# Mutations in a minibinder against a Jeotgalibacillus DUF4143 protein

Target, a DUF4143 domain-containing protein from Jeotgalibacillus (possibly one domain of it): MSIPKVDFYFGALLSHLVSRGFSPVMKEGGQDRRIYALKNEVDSYLIYAKYSFTPRFKKESRIWTFSFYDTEMEKTLRSRYDSQYLFAFICGEEDLENTEIILLTASEVSECIKTSEAGRKWLTIEMADRKRTLTVRGSAHTGPGYSLKITRSTDQRLEELPTMLF

Starting minibinder, 66 residues: QPSPGLYKYTDEELEENSKFLKKNLKAVLEYIKEGNDSKLMREYKKMLEEFLSGISAEQKKRKAQQ

Backbone model:
Amino acid sequence: MSIPKVDFYFGALLSHLVSRGFSPVMKEGGQDRRIYALKNEVDSYLIYAKYSFTPRFKKESRIWTFSFYDTEMEKTLRSRYDSQYLFAFICGEEDLENTEIILLTASEVSECIKTSEAGRKWLTIEMADRKRTLTVRGSAHTGPGYSLKITRSTDQRLEELPTMLF
Amino acid sequence: QPSPGLYKYTDEELEENSKFLKKNLKAVLEYIKEGNDSKLMREYKKMLEEFLSGISAEQKKRKAQQ
């Protein structure tokens, strides 16, 4: 393969952002994660983006897992836990056509991974096949009863950026 | 339309992203040529072309103002 697949998964994110009227500029590149700046007339946001293209298939859902390596990520969430950081999880498959973009706030990510706990940090996004309902779980959720439900699309969340951050 | 907010980035940021986007466009064109002509690839190609055109226009505008 002459092109890294990672560029295509991040390309799906870029296409969403540009189609919504943003001009994303990559601040930090890489194979594991990328950071993009988003600017408009009033506000400036950072998007921490990660991809996964190997979902685990269940009977009626698909699950993507994202890993976080160290306390630097947790410190970043704490010190920049304000309205300026967003997290984009690119949920792909071997067929690039089926890529889903999930946009989460820093608050939502922090709730799922809790920065005060030692150990490996991870986050899963489960999408129900029939309803496309999104369930987010993370390493902070060790019991069966807790999860974060996301019902608004990435496009809707992008339109609500100023409101979503209050 | 595809270039809102480009005026807020530095010359260096525009140039670095232009280089990155050109590399990606070349790669996307090769991927399509290899038979991977999908809706996602067509949308990505279109986005890259429009974004690069916007950066080029902004850079030209800045040069004309010197």
């Amino acid at each position: 393969m002459s092109i890294p697949k990672v560029d295509f998964y991040f390309g799906a994110l870029l296409s969403h952002l540009v189609s919504r009227g943003f001009s994303p500029v990559m601040k930090e590149g890489g194979q594991d994660r990328r950071i993009y700046a988003l600017k408009n007339e009033v506000d400036s946001y950072l998007i921490y983006a990660k991809y996964s293209f190997t979902p685990r298939f269940k009977k009626e859902s698909r699950i993507w897992t994202f890993s976080f390596y160290d306390t630097e990520m947790e410190k970043t969430l704490r010190s920049r836990y304000d309205s300026q950081y967003l997290f984009a999880f690119i949920c792909g498959e071997e067929d690039l056509e089926n890529t889903e973009i999930i946009l989460l706030t820093a608050s939502e990510v922090s709730e799922c991974i809790k920065t005060s706990e030692a150990g490996r940090k991870w986050l899963t996004i489960e999408m129900a096949d029939r309803k496309r309902t999104l369930t987010v779980r993370g390493s902070a959720h060790t019991g069966p009863g807790y999860s974060l439900k996301i019902t608004r699309s990435t496009d809707q969340r992008l339109e609500e950026l100023p409101t979503m951050l209050f | 339309q595809p270039s809102p907010g480009l005026y807020k980035y530095t010359d260096e940021e525009l140039e670095e992203n232009s280089k990155f986007l050109k590399k990606n466009l070349k790669a996307v064109l090769e991927y399509i040529k290899e038979g991977n002509d999908s809706k996602l690839m067509r949308e990505y190609k279109k986005m890259l072309e429009e974004f690069l055109s916007g950066i080029s226009a902004e850079q030209k505008k800045r040069k004309a103002q010197q």

The site on the target included a helical face running from Asp7 to Val18, with Leu96 and Glu97 in a nearby loop. It continued across Ser23 and Pro24, over strands carrying Val25 to Lys27 and Arg34 to Lys39, and into the loop at Asn40 and Glu41.

All structures and changes in binding described here were computed, and none was measured. The starting binder could not be placed reliably on the target.

## Asparagine 17 to glutamate and methionine 47 to tyrosine

Binder Asn17 lay in helix 1 and Met47 in helix 2, and neither had known partners. The binder was modified with glutamate and tyrosine respectively, and its predicted affinity fell. The variant also lacked a reliable placement, so contacts could not explain the loss. The starting design was retained.

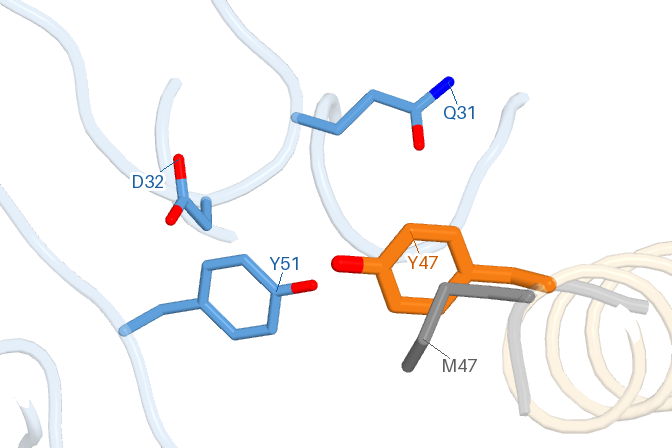
Methionine 47 to tyrosine, with the old binder overlaid on the new pose: the old side chain is gray, the new one orange, and target Gln31, Asp32 and Tyr51 blue. In every panel, a dashed line is a polar contact in that particular model; the text goes by what most predictions agree on, which may be fewer bonds.

## Asparagine 17 to aspartate and phenylalanine 51 to glutamine

This variant made binder Asn17 acidic and replaced the ring of Phe51, in helix 2, with a polar amide. Neither old residue had assignable contacts. Modelled binding strength seemed lower than for the starting design. The pose remained uncertain and offered no explanation, and both mutations were dropped.

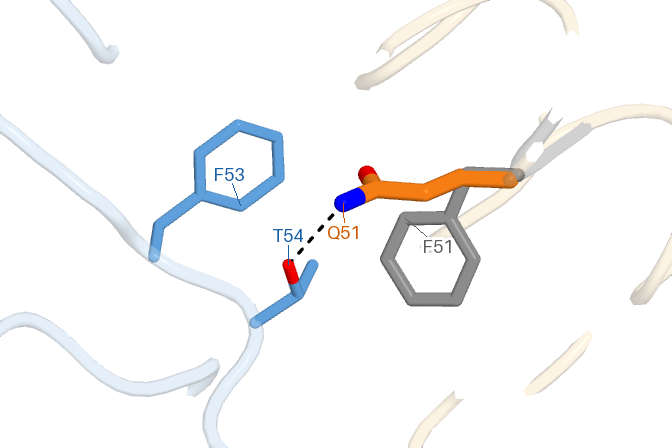
Phenylalanine 51 to glutamine near target Phe53 and Thr54, with the old binder overlaid on the new pose.

## Tyrosine 31 to valine

Binder Tyr31 in helix 1, its partners likewise unknown, became the smaller valine. Predicted affinity after the mutation was essentially unchanged. The binder still found no clear position on the target, and Tyr31 stayed.

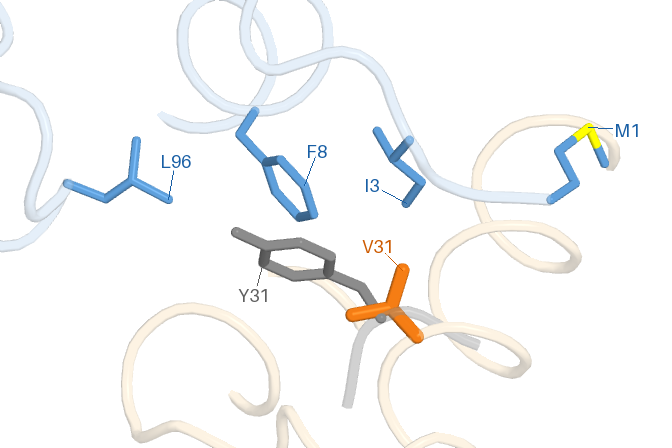
Tyrosine 31 to valine, with target Met1, Ile3, Phe8 and Leu96.

## Phenylalanine 20 to tyrosine

This mutation added a hydroxyl to binder Phe20, a helix 1 residue with no established contacts. The computed effect on binding was a probable improvement. The binder now had a defined pose, with Tyr20 resting against target Met26 and hydrogen bonding to Arg34. The hydroxyl may have helped fix the orientation by giving the ring a directional, polar contact. This became the best design so far.

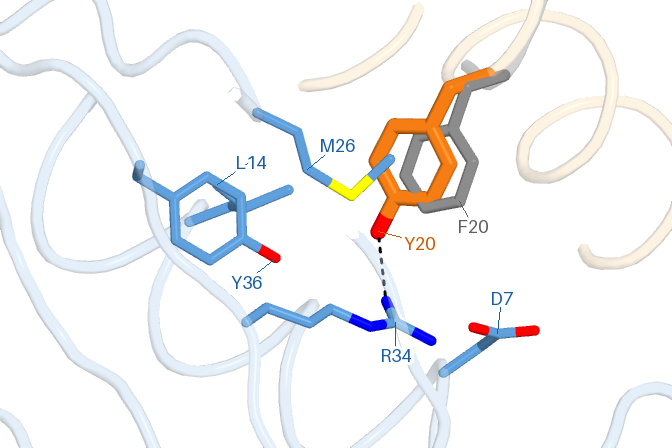
Phenylalanine 20 to tyrosine, with target Leu14, Met26, Arg34 and Tyr36.

## Asparagine 17 to glutamine and alanine 27 to glycine

In helix 1, binder Asn17 had touched target Val25 and hydrogen bonded to the Met26 backbone, while binder Ala27 lay against target Ile3. Between the best design so far and this variant, the better predicted binder was the variant, by a wide margin.

Gln17 kept the asparagine's contacts and also bonded to the target's Pro24 backbone, whereas Gly27 made no lasting contact. Binder Tyr7, Lys8 and Tyr20 gained packing against target Glu41, Asn40 and Tyr36 respectively. The longer amide plausibly reached the exposed backbone more easily, although its effect could not be separated from that of Gly27. Both mutations were carried forward.

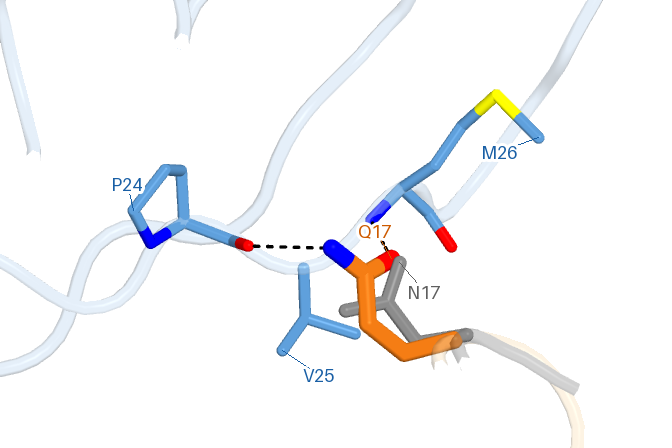
Asparagine 17 to glutamine, with target Pro24, Val25 and Met26.

## Tyrosine 20 to aspartate and phenylalanine 51 to tyrosine

Binder Tyr20 had sat against target Leu14, Met26 and Tyr36, hydrogen bonding to Arg34 and Tyr36. Binder Phe51 had covered target Val18, Ser23 and Pro24. When the two mutations were introduced, predicted binding declined sharply.

Asp20 still touched target Met26 and formed a salt bridge with Arg34, but it lost Leu14 and Tyr36 and brought a negative charge close to Asp7. Binder Tyr51 kept the ring's packing and bonded to the target's Pro24 backbone, while binder Gln17 lost its own bond there. Lost aromatic packing and charge repulsion probably outweighed the new bonds, though either mutation could have contributed. Neither was kept.

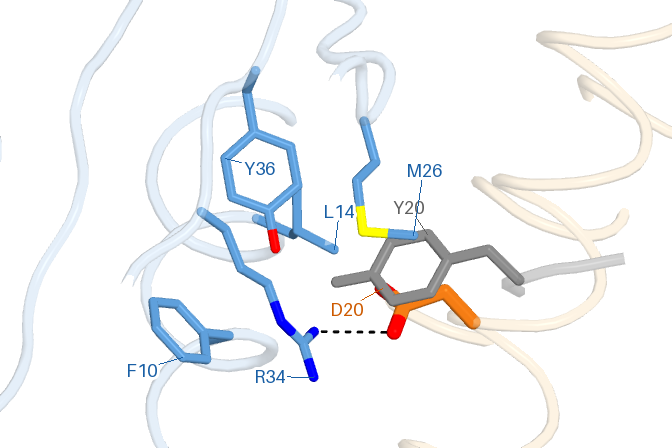
Tyrosine 20 to aspartate, with target Leu14, Met26, Arg34 and Tyr36.

## Serine 3 to valine and leucine 40 to valine

Ser3, in the binder's N-terminal loop, had only grazed target Ser23, and Leu40 in helix 2 had rested on target Leu96 and Glu97. With valine at both positions, the binder's predicted affinity rose.

Val3 settled against target Ser23, which binder Leu6 no longer touched, and Val40 made only faint contact with target Glu97. Binder Asn24 also reached target Asp7. Better packing by the branched side chain at position 3 was one possible cause, but neither mutation was tested alone. Both were carried forward.

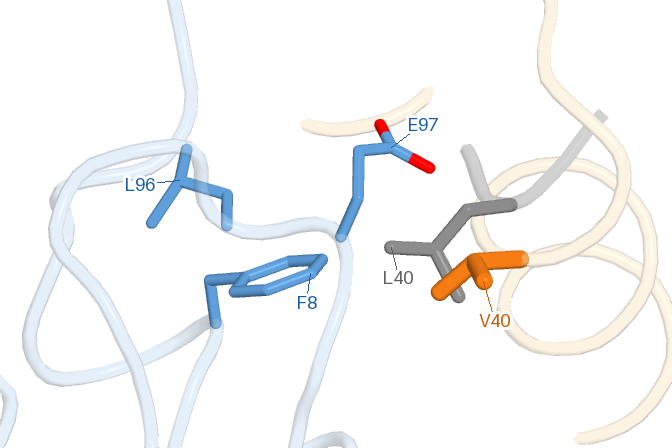
Leucine 40 to valine, with target Phe8, Leu96 and Glu97.

## Tyrosine 9 to glutamine

Binder loop residue Tyr9 had lain against target Val25 and Lys39 and hydrogen bonded to the backbone of Ser23 and Ala37. Computed binding for the glutamine variant seemed far weaker than for the best design so far. The binder could no longer be placed reliably. Glutamine can form hydrogen bonds, but presumably it could not replace a rigid ring that both packed and held a hydroxyl at the right distance. Tyr9 stayed.

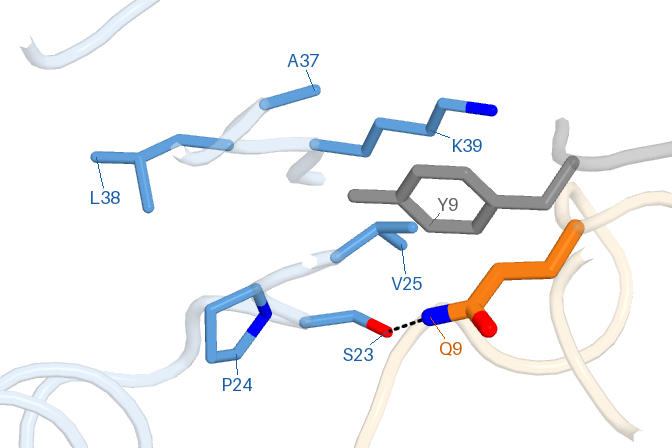
Tyrosine 9 to glutamine, with target Ser23, Val25, Ala37 and Lys39.

## Asparagine 24 to phenylalanine

Binder Asn24 in helix 1 had touched target Ile3 and Asp7. Predicted affinity improved after its mutation to phenylalanine.

The ring lay across target Asp7, Phe8 and Gly11. Binder Val28 gained contact with target Phe8, and Val40 with target Leu96, while binder Tyr44 moved its hydrogen bond from the backbone of target Asp7 to that of Phe8. Glycine leaves a hollow on a helix surface, and a flat hydrophobic ring probably filled the space at Gly11 better than a small amide. This became the best design so far.

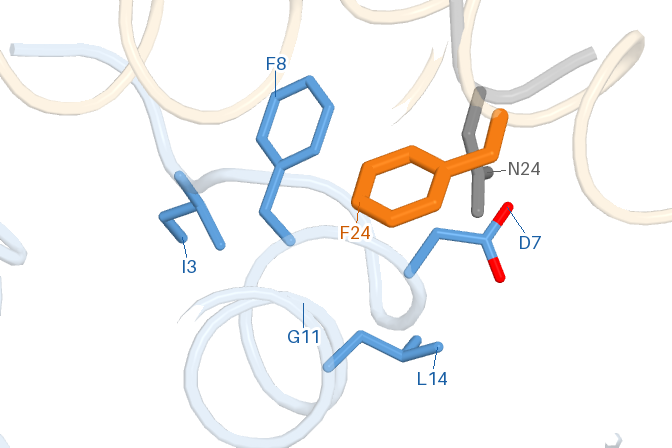
Asparagine 24 to phenylalanine, with target Ile3, Asp7, Phe8 and Gly11.

## Proline 4 to histidine

Binder loop residue Pro4 had touched target Gly21, and its backbone had hydrogen bonded to Ser23. For predicted binding, histidine was a probable wash. His4 kept both contacts and added a backbone-to-backbone bond with Gly21. Since these bonds used the binder's main chain, the side chain may have mattered little. Pro4 was retained.

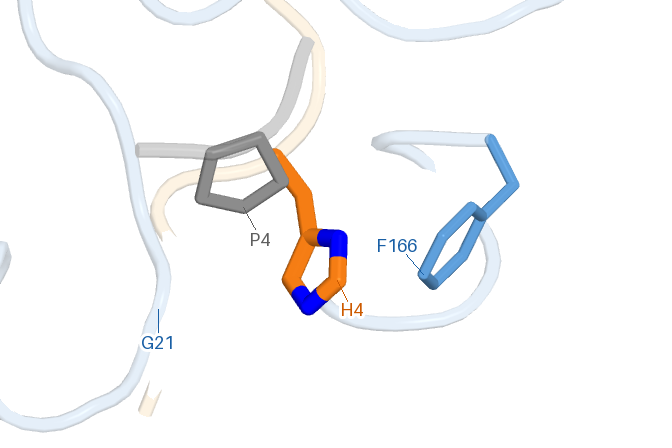
Proline 4 to histidine, with target Gly21 and Phe166.

## Glutamate 13 to arginine and phenylalanine 24 to tyrosine

In helix 1, binder Glu13 had formed salt bridges with target Lys27 and Lys39, and binder Phe24 had covered target Asp7, Phe8 and Gly11. Of the two designs, the best design so far was predicted to bind much better than the variant.

The variant had no dependable pose. Arginine would have put a positive charge beside the lysines, and the tyrosine hydroxyl might have fitted poorly against the target helix, but these explanations could not be separated. Both mutations were discarded.

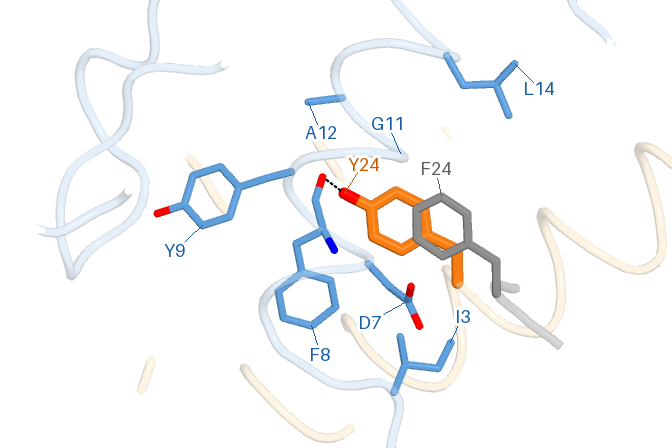
Phenylalanine 24 to tyrosine, with target Asp7, Phe8, Gly11 and Leu14.

## Glutamine 17 to leucine

Binder Gln17 had hydrogen bonded to the backbone of target Pro24 and Met26 while touching Val25. When leucine was introduced, modelled binding declined steeply, and the pose became uncertain. Leucine is similar in size but has no side-chain donor or acceptor, which suggested that this stretch of backbone needed a polar partner. Gln17 stayed.

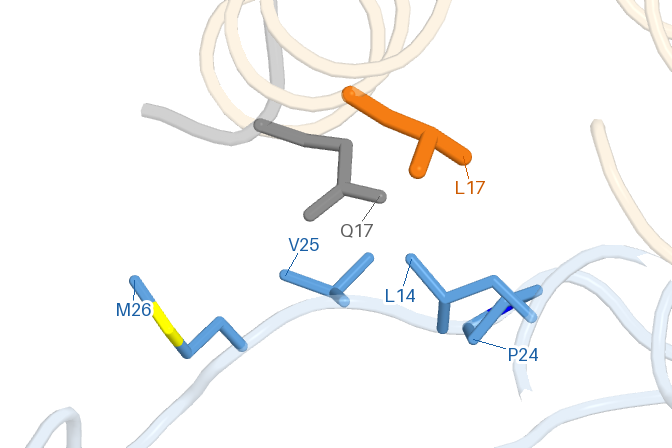
Glutamine 17 to leucine, with target Leu14, Pro24, Val25 and Met26.

## Valine 40 to tyrosine

Binder Val40 had sat against target Leu96 and Glu97. The binder was given a tyrosine there, and its expected affinity fell. Tyr40 touched Glu97 but lost Leu96, while binder Phe24 gained contact with target Ile3. The ring may have been too bulky to sit where valine did, and it was not kept.

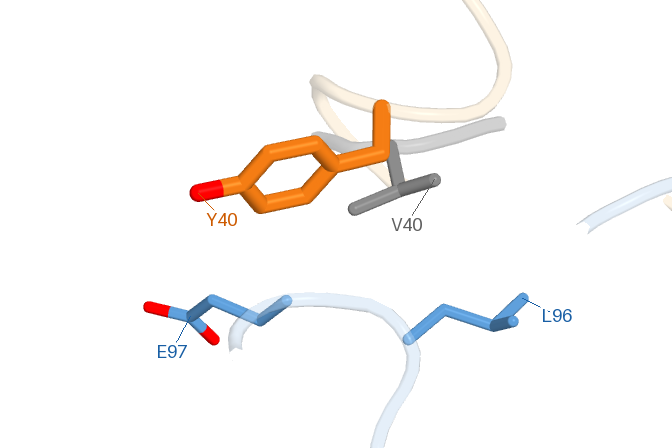
Valine 40 to tyrosine, with target Leu96 and Glu97.

## Methionine 41 to leucine

Binder Met41 in helix 2 had leaned on target Phe8. Predicted binding strength for the leucine variant seemed level with the best design so far. Leu41 made the same contact, so either hydrophobic side chain apparently served. Met41 was retained.

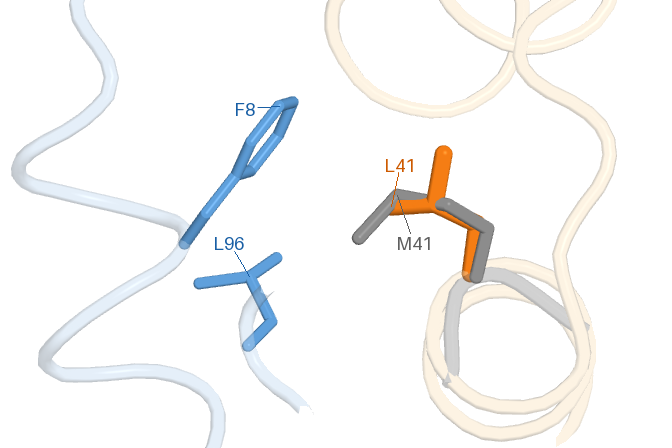
Methionine 41 to leucine, with target Phe8 and Leu96.

## Lysine 8 to alanine

Binder loop residue Lys8 had run along target Lys39, Asn40 and Glu41, bonding to the backbone of the latter two and forming a salt bridge with Glu41. Computed affinity after shortening it to alanine was about the same.

Ala8 touched only target Lys39, while binder Tyr7 gained packing against Glu41. That may have compensated, or the lost polar contacts may have offered little advantage over contacts with water. Lys8 stayed.

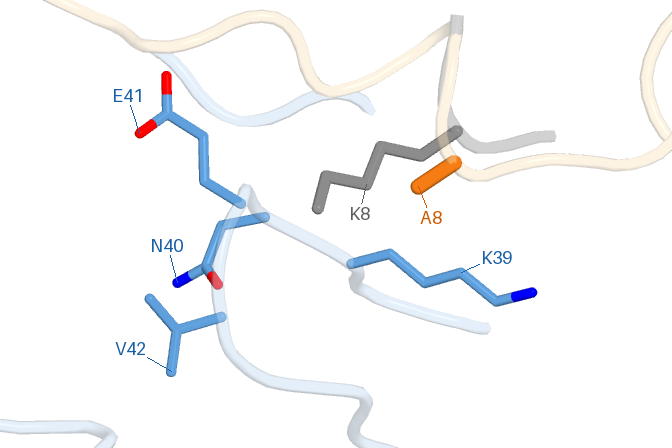
Lysine 8 to alanine, with target Lys39, Asn40, Glu41 and Val42.

## Glycine 5 to threonine

Binder loop residue Gly5 had only brushed target Ser23. In the prediction, threonine probably made no real difference to binding. Thr5 touched target Lys39 and Asn40 and bonded to the Lys39 backbone, but binder Pro4 lost its hold on target Gly21 and Ser23. The loop seemed to have traded one attachment for another, and Gly5 was retained.

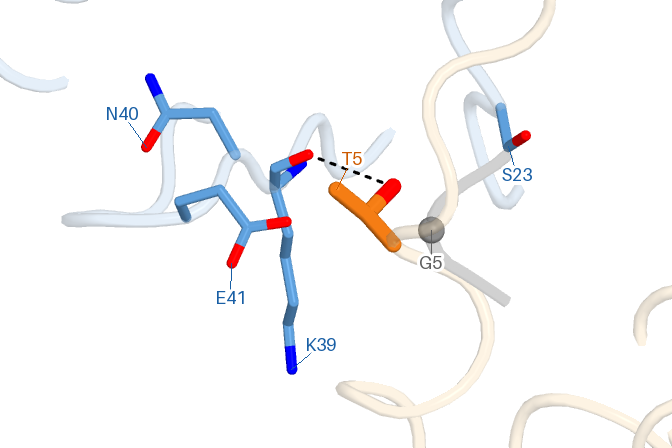
Glycine 5 to threonine, with target Ser23, Lys39, Asn40 and Glu41.

## Tyrosine 9 to threonine

Binder Tyr9 had rested on target Val25 and Lys39, by now bonding to the backbone of Ser23, Ala37 and Lys39. Of the threonine variant and the best design so far, the latter was the better predicted binder.

Thr9 scarcely reached Val25 and Lys39, and the pose shifted. Binder Phe24 gained target Ile3, but Tyr20 lost its bond to target Tyr36 and Val28 left target Phe8. As with glutamine, a smaller polar side chain apparently could not anchor the loop. The mutation was dropped.

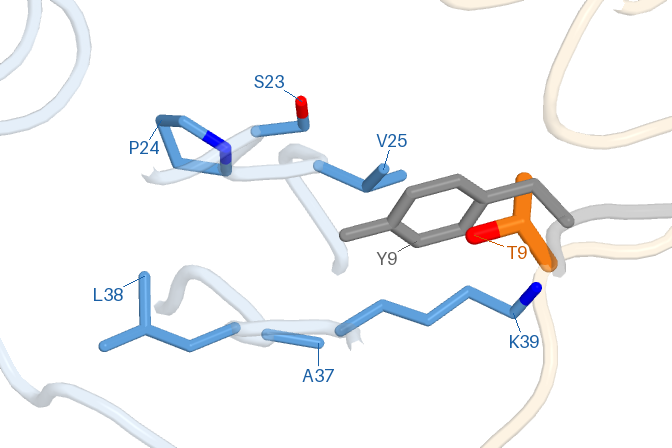
Tyrosine 9 to threonine, with target Ser23, Val25, Ala37 and Lys39.

## Phenylalanine 24 to alanine and valine 40 to lysine

Binder Phe24 had covered target Asp7, Phe8 and Gly11, and binder Val40 had touched target Leu96 and Glu97. When both mutations were introduced, predicted binding declined.

Ala24 made no persistent contact, and Lys40 touched only Glu97, without a salt bridge. Binder Val28 and Tyr44 lost the contacts with target Phe8 that had arrived with Phe24. This fitted the idea that the ring organized that patch, although Lys40 may have shared the cost. Neither mutation was kept.

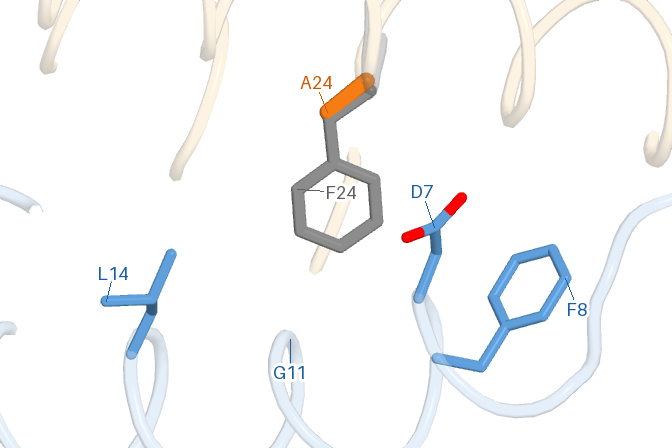
Phenylalanine 24 to alanine, with target Asp7, Phe8, Gly11 and Leu14.

## Lysine 39 to histidine

The binder's own Lys39, in helix 2, had made only marginal contact with target Glu97. With histidine in its place, predicted affinity held steady. His39 had no stable partner, so the position was probably peripheral. The lysine stayed.

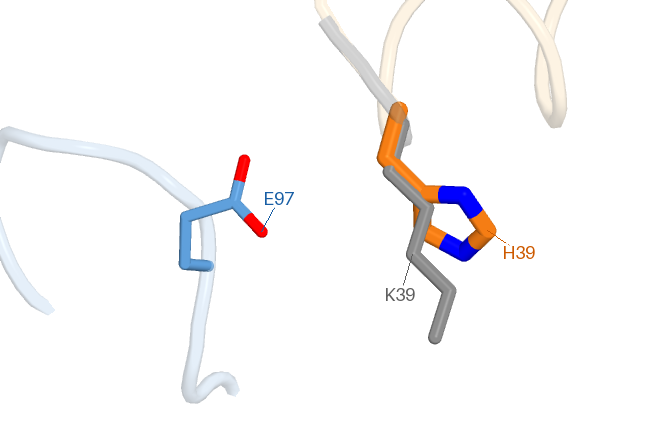
Binder lysine 39 to histidine, with target Glu97.

## The resulting design

The overall best design combined serine 3 to valine, asparagine 17 to glutamine, phenylalanine 20 to tyrosine, asparagine 24 to phenylalanine, alanine 27 to glycine and leucine 40 to valine. It was predicted to bind far better than the starting design, with a confidently modelled interface.

Its sequence: QPVPGLYKYTDEELEEQSKYLKKFLKGVLEYIKEGNDSKVMREYKKMLEEFLSGISAEQKKRKAQQ

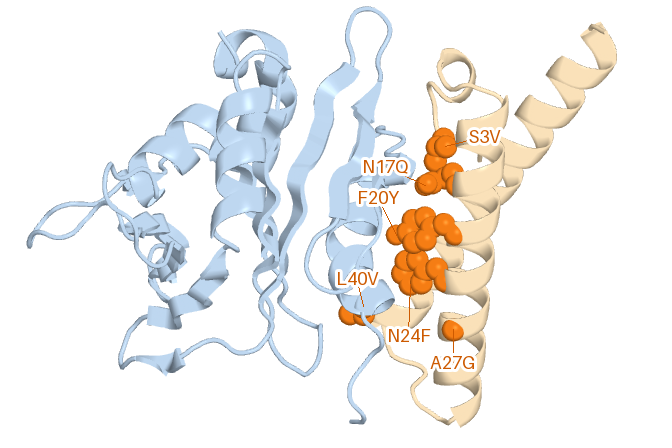
The whole final complex, with the target pale blue, the binder pale orange and the side chains that differ from the start as orange spheres.

## What the predictions favored

Along the target's strands and adjoining loop, the predictions favored side chains that combined packing with hydrogen bonding. Binder Tyr9 and Gln17 both bonded to the target backbone, and Tyr20 lay on target Leu14 and Met26 while bonding to Tyr36. Binder Glu13 complemented target Lys27 and Lys39, though it was never mutated alone.

On the target's helix, they favored hydrophobic cover, most clearly binder Phe24 over target Phe8 and Gly11. Binder Val28, Tyr31, Met41, Tyr44, Met47 and Phe51 completed that surface in the model, and leucine served equally at position 41. Compact valine suited position 40 better than tyrosine. Binder positions 4, 5, 8 and 39 tolerated the substitutions tried.

The predictions argued against smaller polar residues at binder position 9 and a nonpolar one at 17. Less certainly, because the evidence came from paired mutations, they also disfavored a positive charge at 13, acids at 17 or 20, and alanine or tyrosine in place of Phe24.